Substitutions in a nanobody designed against a Fulvimarina DUF2218 protein

The target was a DUF2218 domain-containing protein from Fulvimarina: MPASSTTFQTENATRYKQAMAKHFGHKIPVEETESAAVLGFEIGSGTIAITGDGLALTASSASADDLATIEDVLERHLERFAFREEFPKLHWQRAEAGEEG

The starting nanobody, numbered sequentially rather than by an antibody scheme: EVQLAESGGGLVEPGGSLRLSCAASGRISVIVYMGWGRQAPGKQRELVATIFVGGKTLYVDSVKGRFTISRDNAKNTVYLQMNSLKPEDTAVYYCNALWLGSDGVLRNSWGQGTQVTVSS

In silico complex, binder last:
């Protein structure tokens, strides 16, 4: 199954994860822990996970078009919450579910 | 690392049913999805069923209406209810999880497999 991930280095990882989980939780199913939030989009799933250097974002879907849509939604919303710091274009790396990887 | 423990395979007559279980354990930052794949002799492994957070499910066409994937969040366990089994369903069934480690790397884990044999 198509899946991809990217990272964003920041000192504000916890704040951004919480803000995104709260925002999406009004609209879609969200499962949240201390270190991660998993977002249940109609077209697939997104995750926001705290790492040692910041955040990791993941997207997964049955189709490449829907995967790209989830990537865009996650990146644009993170950019909005990170409005006080430099926000680079994120580089999403594709991984194939069901293949070694 | 995630460890996956499958159970529930066996020998069954055509038209019969089996229920597979898979329990996930280990140091898990987040699970993106869990599911089942199968590999018949001489064929490539194929995904069979997947369950996402929020409960959305996906199935390969050949099992739709016959197989049901579900999960028990309290036990970190996923199940595959296989009904109306056919000889073509004979394969090793593997539990699968796509998960994210604390290093931000997306990883794909597979269990050891459990044999399902549908006898003619």
């Amino acid at each position: 199954m198509p899946a991809s991930s990217t990272t964003f280095q920041t000192e504000n990882a916890t704040r951004y994860k919480q803000a995104m989980a709260k925002h999406f939780g009004h609209k879609i199913p969200v499962e949240e822990t201390e270190s991660a939030a998993v977002l249940g989009f109609e077209i697939g799933s997104g995750t926001i996970a705290i790492t040692g250097d910041g955040l990791a974002l993941t997207a997964s879907s049955a189709s490449a078009d829907d995967l790209a849509t989830i990537e865009d939604v996650l990146e644009r919303h993170l950019e909005r919450f990170a409005f006080r710091e430099e926000f680079p274009k994120l580089h999403w790396q594709r991984a194939e579910a069901g293949e070694e990887g | 690392e995630v460890q996956l423990a499958e159970s529930g395979g066996g020998l069954v007559e055509p038209g019969g049913s089996l229920r597979l279980s898979c329990a996930a354990s280990g140091r898990i930052s987040v699970i993106v999805y869990m599911g089942w794949g199968r590999q018949a002799p001489g064929k490539q492994r194929e995904l069979v069923a997947t369950i996402f957070v929020g409960g959305k499910t996906l199935y390969v066409d050949s099992v739709k209406g016959r197989f049901t994937i579900s999960r028990d969040n309290a036990k970190n366990t996923v199940y595959l209810q296989m009904n109306s089994l056919k000889p073509e369903d004979t394969a090793v069934y593997y539990c699968n999880a796509l998960w994210l480690g604390s290093d931000g790397v997306l990883r794909n884990s597979w269990g050891q497999g459990t044999q399902v044999t549908v006898s003619s």

Every structure and outcome here came from comparing computed models, and none was measured.

The first mutant changed the binder's Tyr33 to Ala in CDR1 and Lys56 to Asn in CDR2, and was predicted to bind more strongly. Ala33 gave up tyrosine's contact with the target's Met1, while Asn56 kept lysine's hydrogen bond to the backbone of the target's Glu42 and added one to Phe41. The pose shifted, and neither substitution could be credited alone. This became the template, the best design so far.

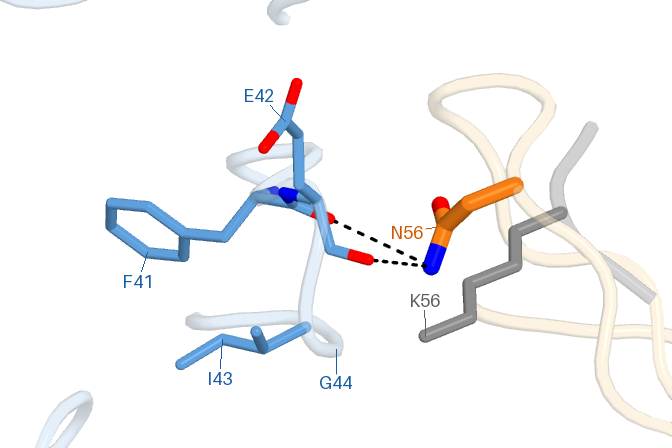
Lys56 to Asn near the target's Phe41 and Glu42, with the old side chain gray, the new one orange and target residues blue. Throughout, dashed lines are the polar contacts of just the one model drawn; the text follows the consensus of the predictions, so the two can differ.

With Val32 to Tyr in CDR1 and Gly104 to Met in CDR3, predicted affinity fell steeply. Val32 had rested on the target's Val38, and Gly104 had grazed its Ala49, Ala56 and Thr58. The mutant had no reliable placement, perhaps because one or both additions were too bulky.

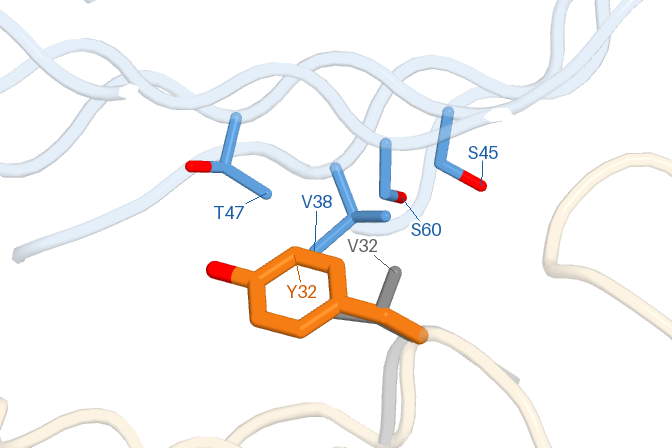
Val32 to Tyr, laid onto the earlier pose, near the target's Val38, Ser45, Thr47 and Ser60.

Leu106 to Glu, placed in the template's CDR3, shifted modelled binding very unfavorably. Leucine had packed against the target's Thr58, and no convincing complex formed with glutamate. Burying a charge there was probably costly.

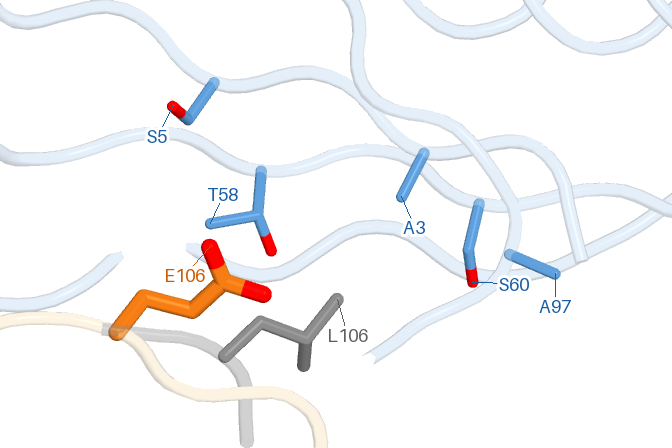
Leu106 to Glu near the target's Ala3, Ser5 and Thr58.

Once Leu100 to Phe and Gly104 to Met were combined in CDR3, binding was expected to drop far below the template's. Leu100 had lain against the target's Thr47, and the mutant's position was uncertain. Met104 had now featured in two large declines, but never alone, so it remained only a suspect.

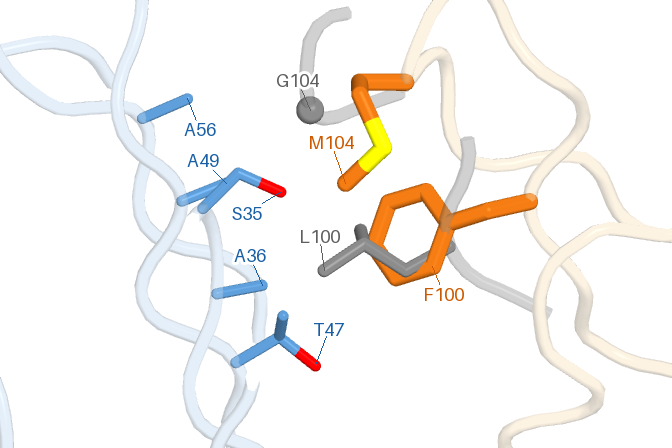
Leu100 to Phe and Gly104 to Met near the target's Thr47, Ala49 and Ala56.

Next came Ser29 to Leu in CDR1 and Leu58 to Ile in CDR2, and the predicted outcome was an improvement. Serine had only brushed the target's Thr33, whereas leucine packed on its Ala49. Ile58 kept the contact with the target's Ala62 and added Met1. The pose moved, taking the binder's Val32 from the target's Val38 to Thr58. Added nonpolar packing plausibly helped, and both substitutions entered the template.

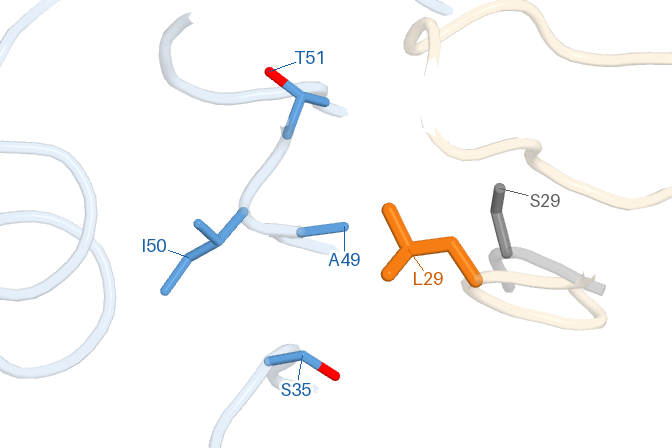
Ser29 to Leu near the target's Ala49 and Thr51, with the old binder laid onto the new pose.

For Gly104 to Thr, computed binding was about unaltered. Threonine packed against the target's Thr7, Thr51 and Ala56, which glycine had only skimmed, but the binder's Leu100 lost Ala56. Gains and losses may have cancelled, and the template kept glycine.

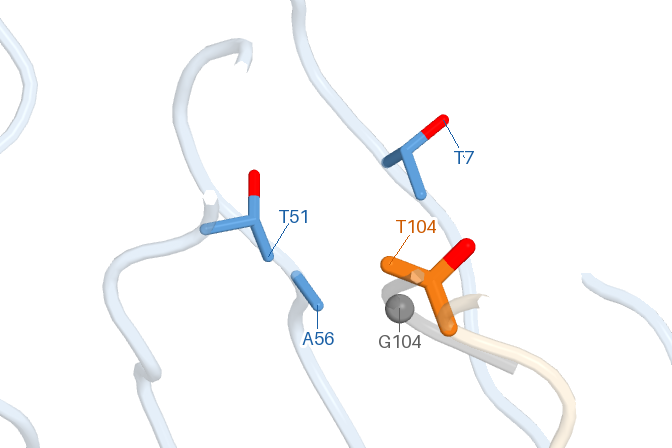
Gly104 to Thr near the target's Thr7, Thr51 and Ala56.

The Leu106 to His mutant, modelled with the target, seemed a far weaker binder. In this template, leucine covered the target's strand residues Ala3, Ser4, Ser5 and Ala95. Histidine gave no dependable pose, suggesting that a flat, polar ring suited these small residues poorly.

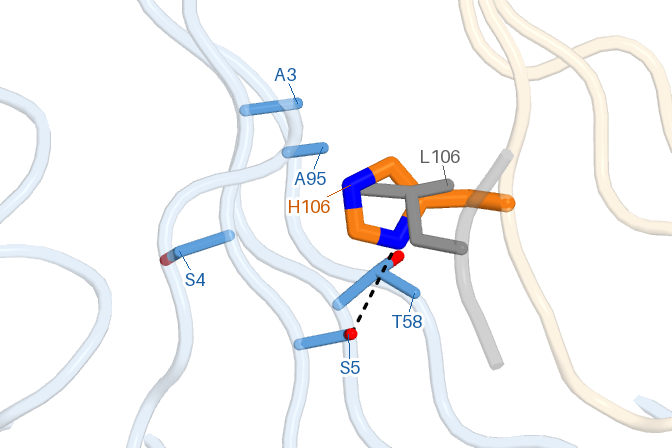
Leu106 to His near the target's Ala3, Ser4, Ser5 and Ala95.

When the binder carried Ile58 to Trp and Leu106 to Trp, its predicted affinity plunged. Ile58 had sat against the target's Met1 and Ala62, and Leu106 against its Ala3 to Ser5 stretch. The mutant could not be placed with confidence, and either large ring might have crowded the interface.

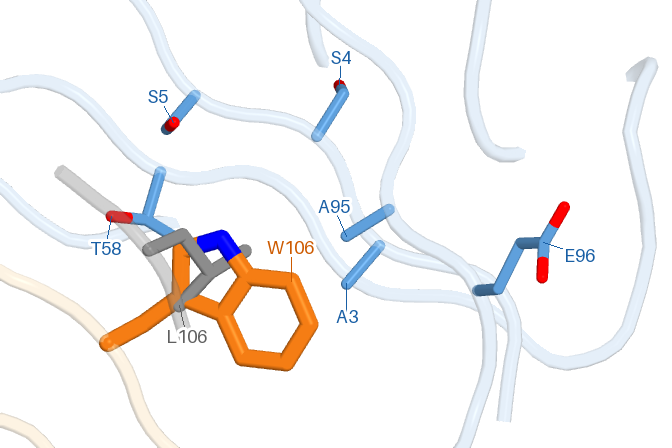
Leu106 to Trp near the target's Ala3, Ser5, Thr58 and Ala95.

Leu100 to Ile, introduced into the template, moved predicted binding sharply for the worse. Leucine had packed on the target's Ala56 and Thr58, and its isomer left the complex ill defined. Isoleucine branches closer to the backbone, so shape probably mattered here beyond size or hydrophobicity.

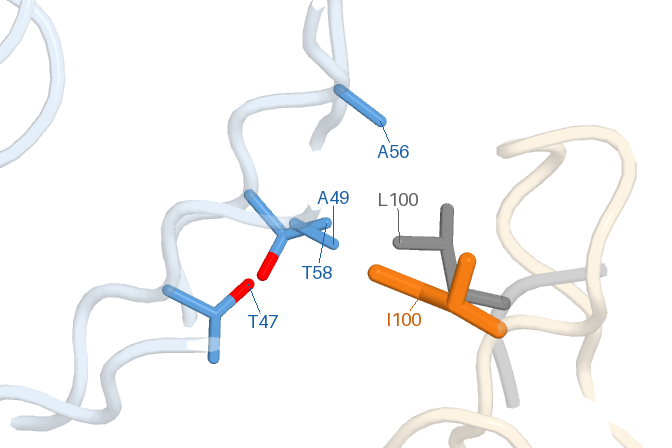
Leu100 to Ile near the target's Ala56 and Thr58.

With Leu106 to Tyr, binding was expected to decrease greatly. Leucine's packing on the target's Ala3, Ser4, Ser5 and Ala95 again gave way to an uncertain pose. Together with glutamate, histidine and the paired tryptophan, this suggested a site fitted to a medium-sized aliphatic side chain.

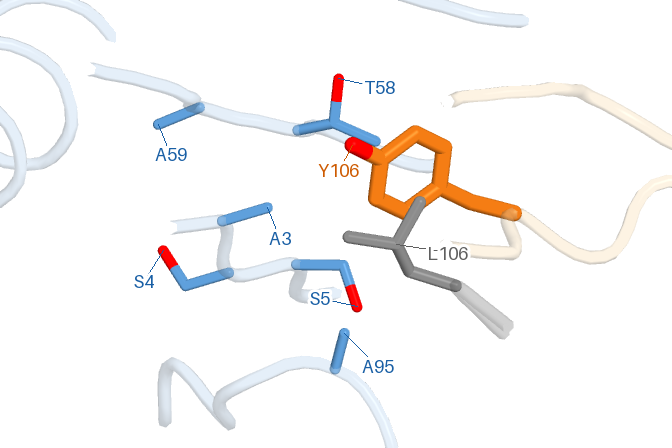
Leu106 to Tyr near the target's Ala3, Ser4, Ser5 and Ala95.

Another substitution in CDR3, Ser102 to Thr, brought a predicted improvement. Both residues made only glancing contact with the target's Thr51 and Gly52, so local contacts did not explain it. Elsewhere, the binder's Asn96 gained a hydrogen bond to the backbone of the target's Gly98, and framework Trp110 packed on that glycine. Thr102 joined the template.

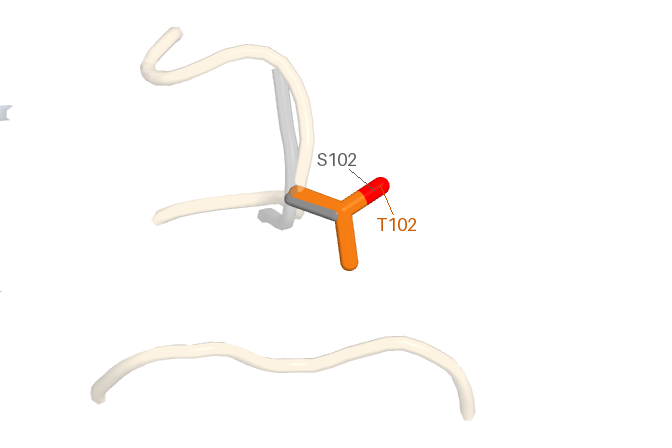
Ser102 to Thr, with no target residue close enough to be drawn.

Computed binding was tighter for Phe52 to Tyr in CDR2. The ring still packed on the target's Met1 and Ser60, and tyrosine added a hydrogen bond to the Met1 backbone. Gaining a polar contact without sacrificing packing was the likely benefit, and Tyr52 was carried forward.

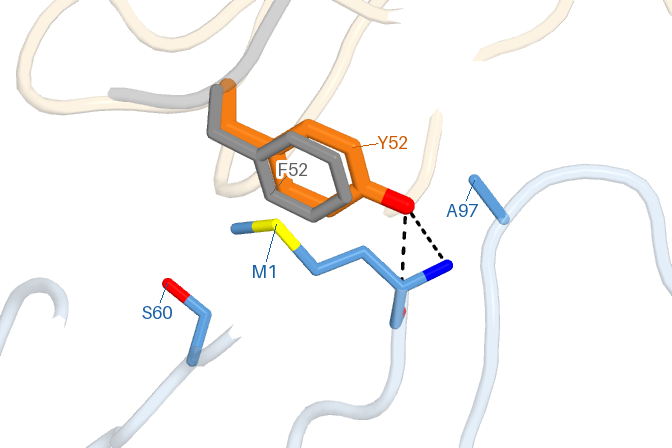
Phe52 to Tyr near the target's Met1 and Ser60.

The mutant with Asn96 to Gln and Asn108 to Asp, both in CDR3, appeared much weaker in the modelled complex. Gln96 traded a hydrogen bond to the target's Gly98 backbone for packing on Met1. Asp108 still bonded to the target's Glu96 and Gly98, backbone to backbone, but lost contact with Glu99. The pose shifted, and the salt bridge from framework Arg45 to the target's Glu100 broke. This acidic tail may have repelled aspartate, though the longer glutamine could also have been responsible.

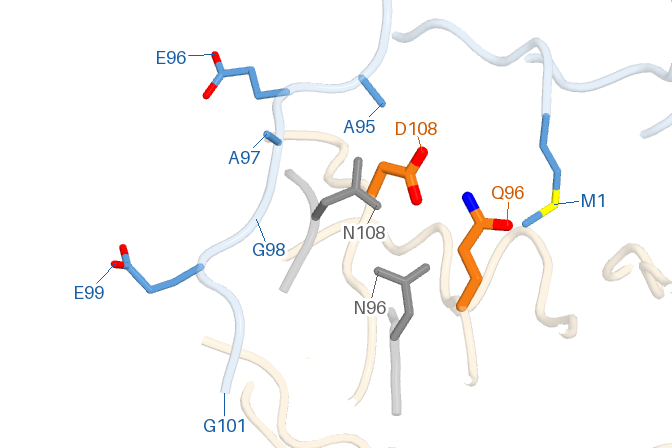
Asn96 to Gln and Asn108 to Asp near the target's Met1, Glu96, Gly98 and Glu99.

Given Tyr52 to Lys, the binder's predicted affinity fell a long way. Tyrosine's packing and hydrogen bond vanished, leaving lysine in faint contact with the target's Met1, Gly44 and Ser45. The binder shifted and its Val32 left the target's Thr58. A flexible, positive side chain apparently could not hold this site.

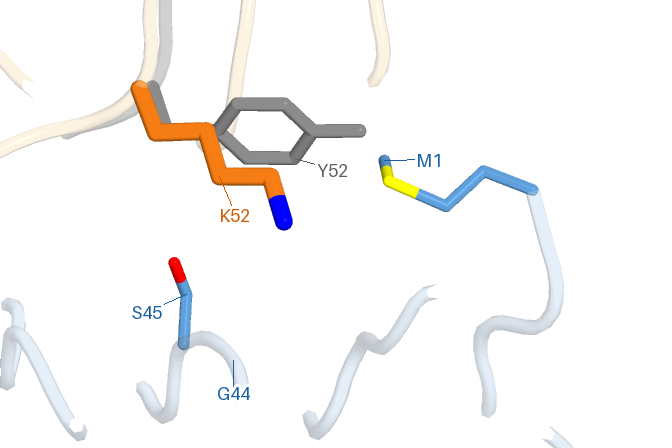
Tyr52 to Lys near the target's Met1, Gly44 and Ser45, with the old binder laid onto the new pose.

Gly54 to Glu in CDR2 and Leu98 to Met in CDR3 together changed modelled binding very unfavorably. Glu54 packed on the target's Gly40 and hydrogen-bonded to Ser45, which glycine had hardly reached. Met98 lay on the target's Ala3 and Ala95, where leucine had used Glu96 and Ala97. The pose shifted and the binder's Arg45 again lost its salt bridge, so the new contacts may have come at the expense of the wider fit.

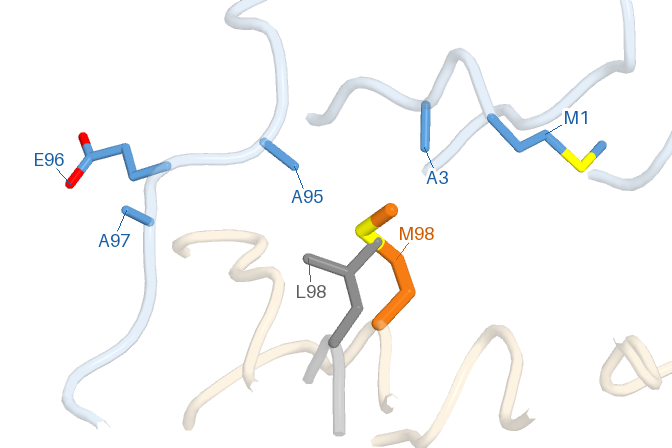
Leu98 to Met near the target's Ala3, Ala95, Glu96 and Ala97.

After Tyr52 to Asp, binding was expected to increase over the template's. Aspartate lost the hydrogen bond to the target's Met1 but still packed on Met1 and Ser60, and it hydrogen-bonded to Ser45 and Ser60. The binder's Asn56 also bonded to that Ser45, and its Ala33 reached Met1. A short carboxylate is a good acceptor for serine hydroxyls, which probably made the ring dispensable. This became the template.

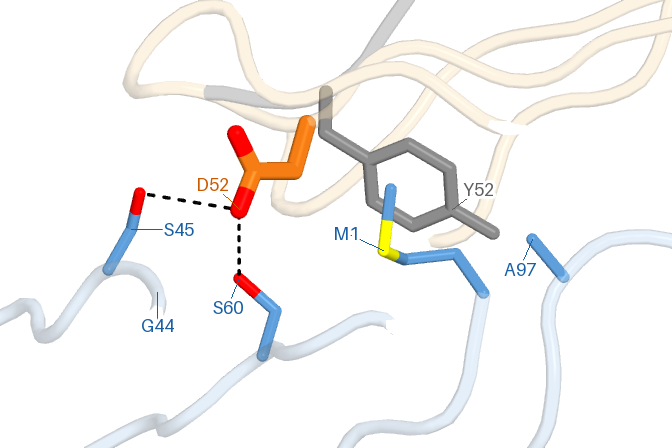
Tyr52 to Asp near the target's Met1, Ser45 and Ser60.

For Thr102 to Val, computed binding stayed roughly level. Valine, like threonine, only grazed the target's Thr51 and Gly52. Since both branch at the beta carbon, threonine's edge over serine may have come from shaping the loop rather than from its hydroxyl. Threonine stayed.

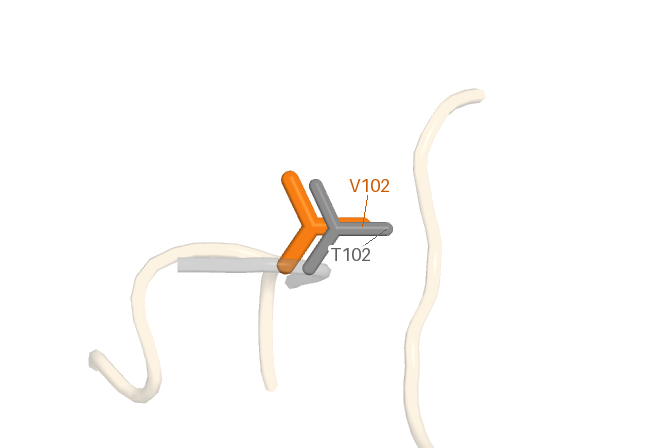
Thr102 to Val, with no target residue close enough to be drawn.

The best design carried Leu29, Ala33, Asp52, Asn56, Ile58 and Thr102. It had a confidently modelled interface and was predicted to bind far better than the starting nanobody.

Its sequence was: EVQLAESGGGLVEPGGSLRLSCAASGRILVIVAMGWGRQAPGKQRELVATIDVGGNTIYVDSVKGRFTISRDNAKNTVYLQMNSLKPEDTAVYYCNALWLGTDGVLRNSWGQGTQVTVSS

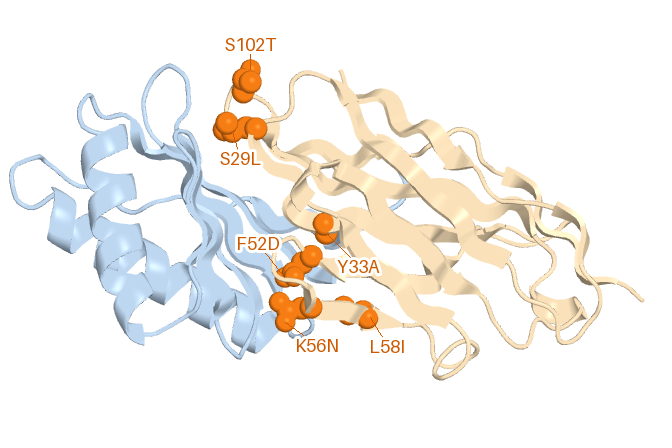
The final complex, with the target pale blue, the binder pale orange and side chains that differ from the start as orange spheres.

Against this target, the predictions favored aliphatic side chains lying across a sheet of small residues. The binder's Leu106 covered the target's Ser4 and Ser5, Leu100 and Val32 met Thr58, Leu29 met Ala49, and Ile58 met Met1 and Ala62. Binder position 52 did best when it touched the target's Met1 and Ser60 and offered oxygen for hydrogen bonding, above all as an aspartate linking Ser45 and Ser60. Along the target's tail, the favored design kept the binder's Asn96 and Asn108 bonded to the backbone and Arg45 paired with Glu100. A beta-branched residue suited binder position 102.

The predictions argued against charge or rings at binder position 106, isoleucine at 100 and lysine at 52. With less certainty, because these came in pairs, they also disfavored bulkier residues at 32, 54, 58 and 100, methionine at 98 or 104, and replacing the asparagines at 96 and 108.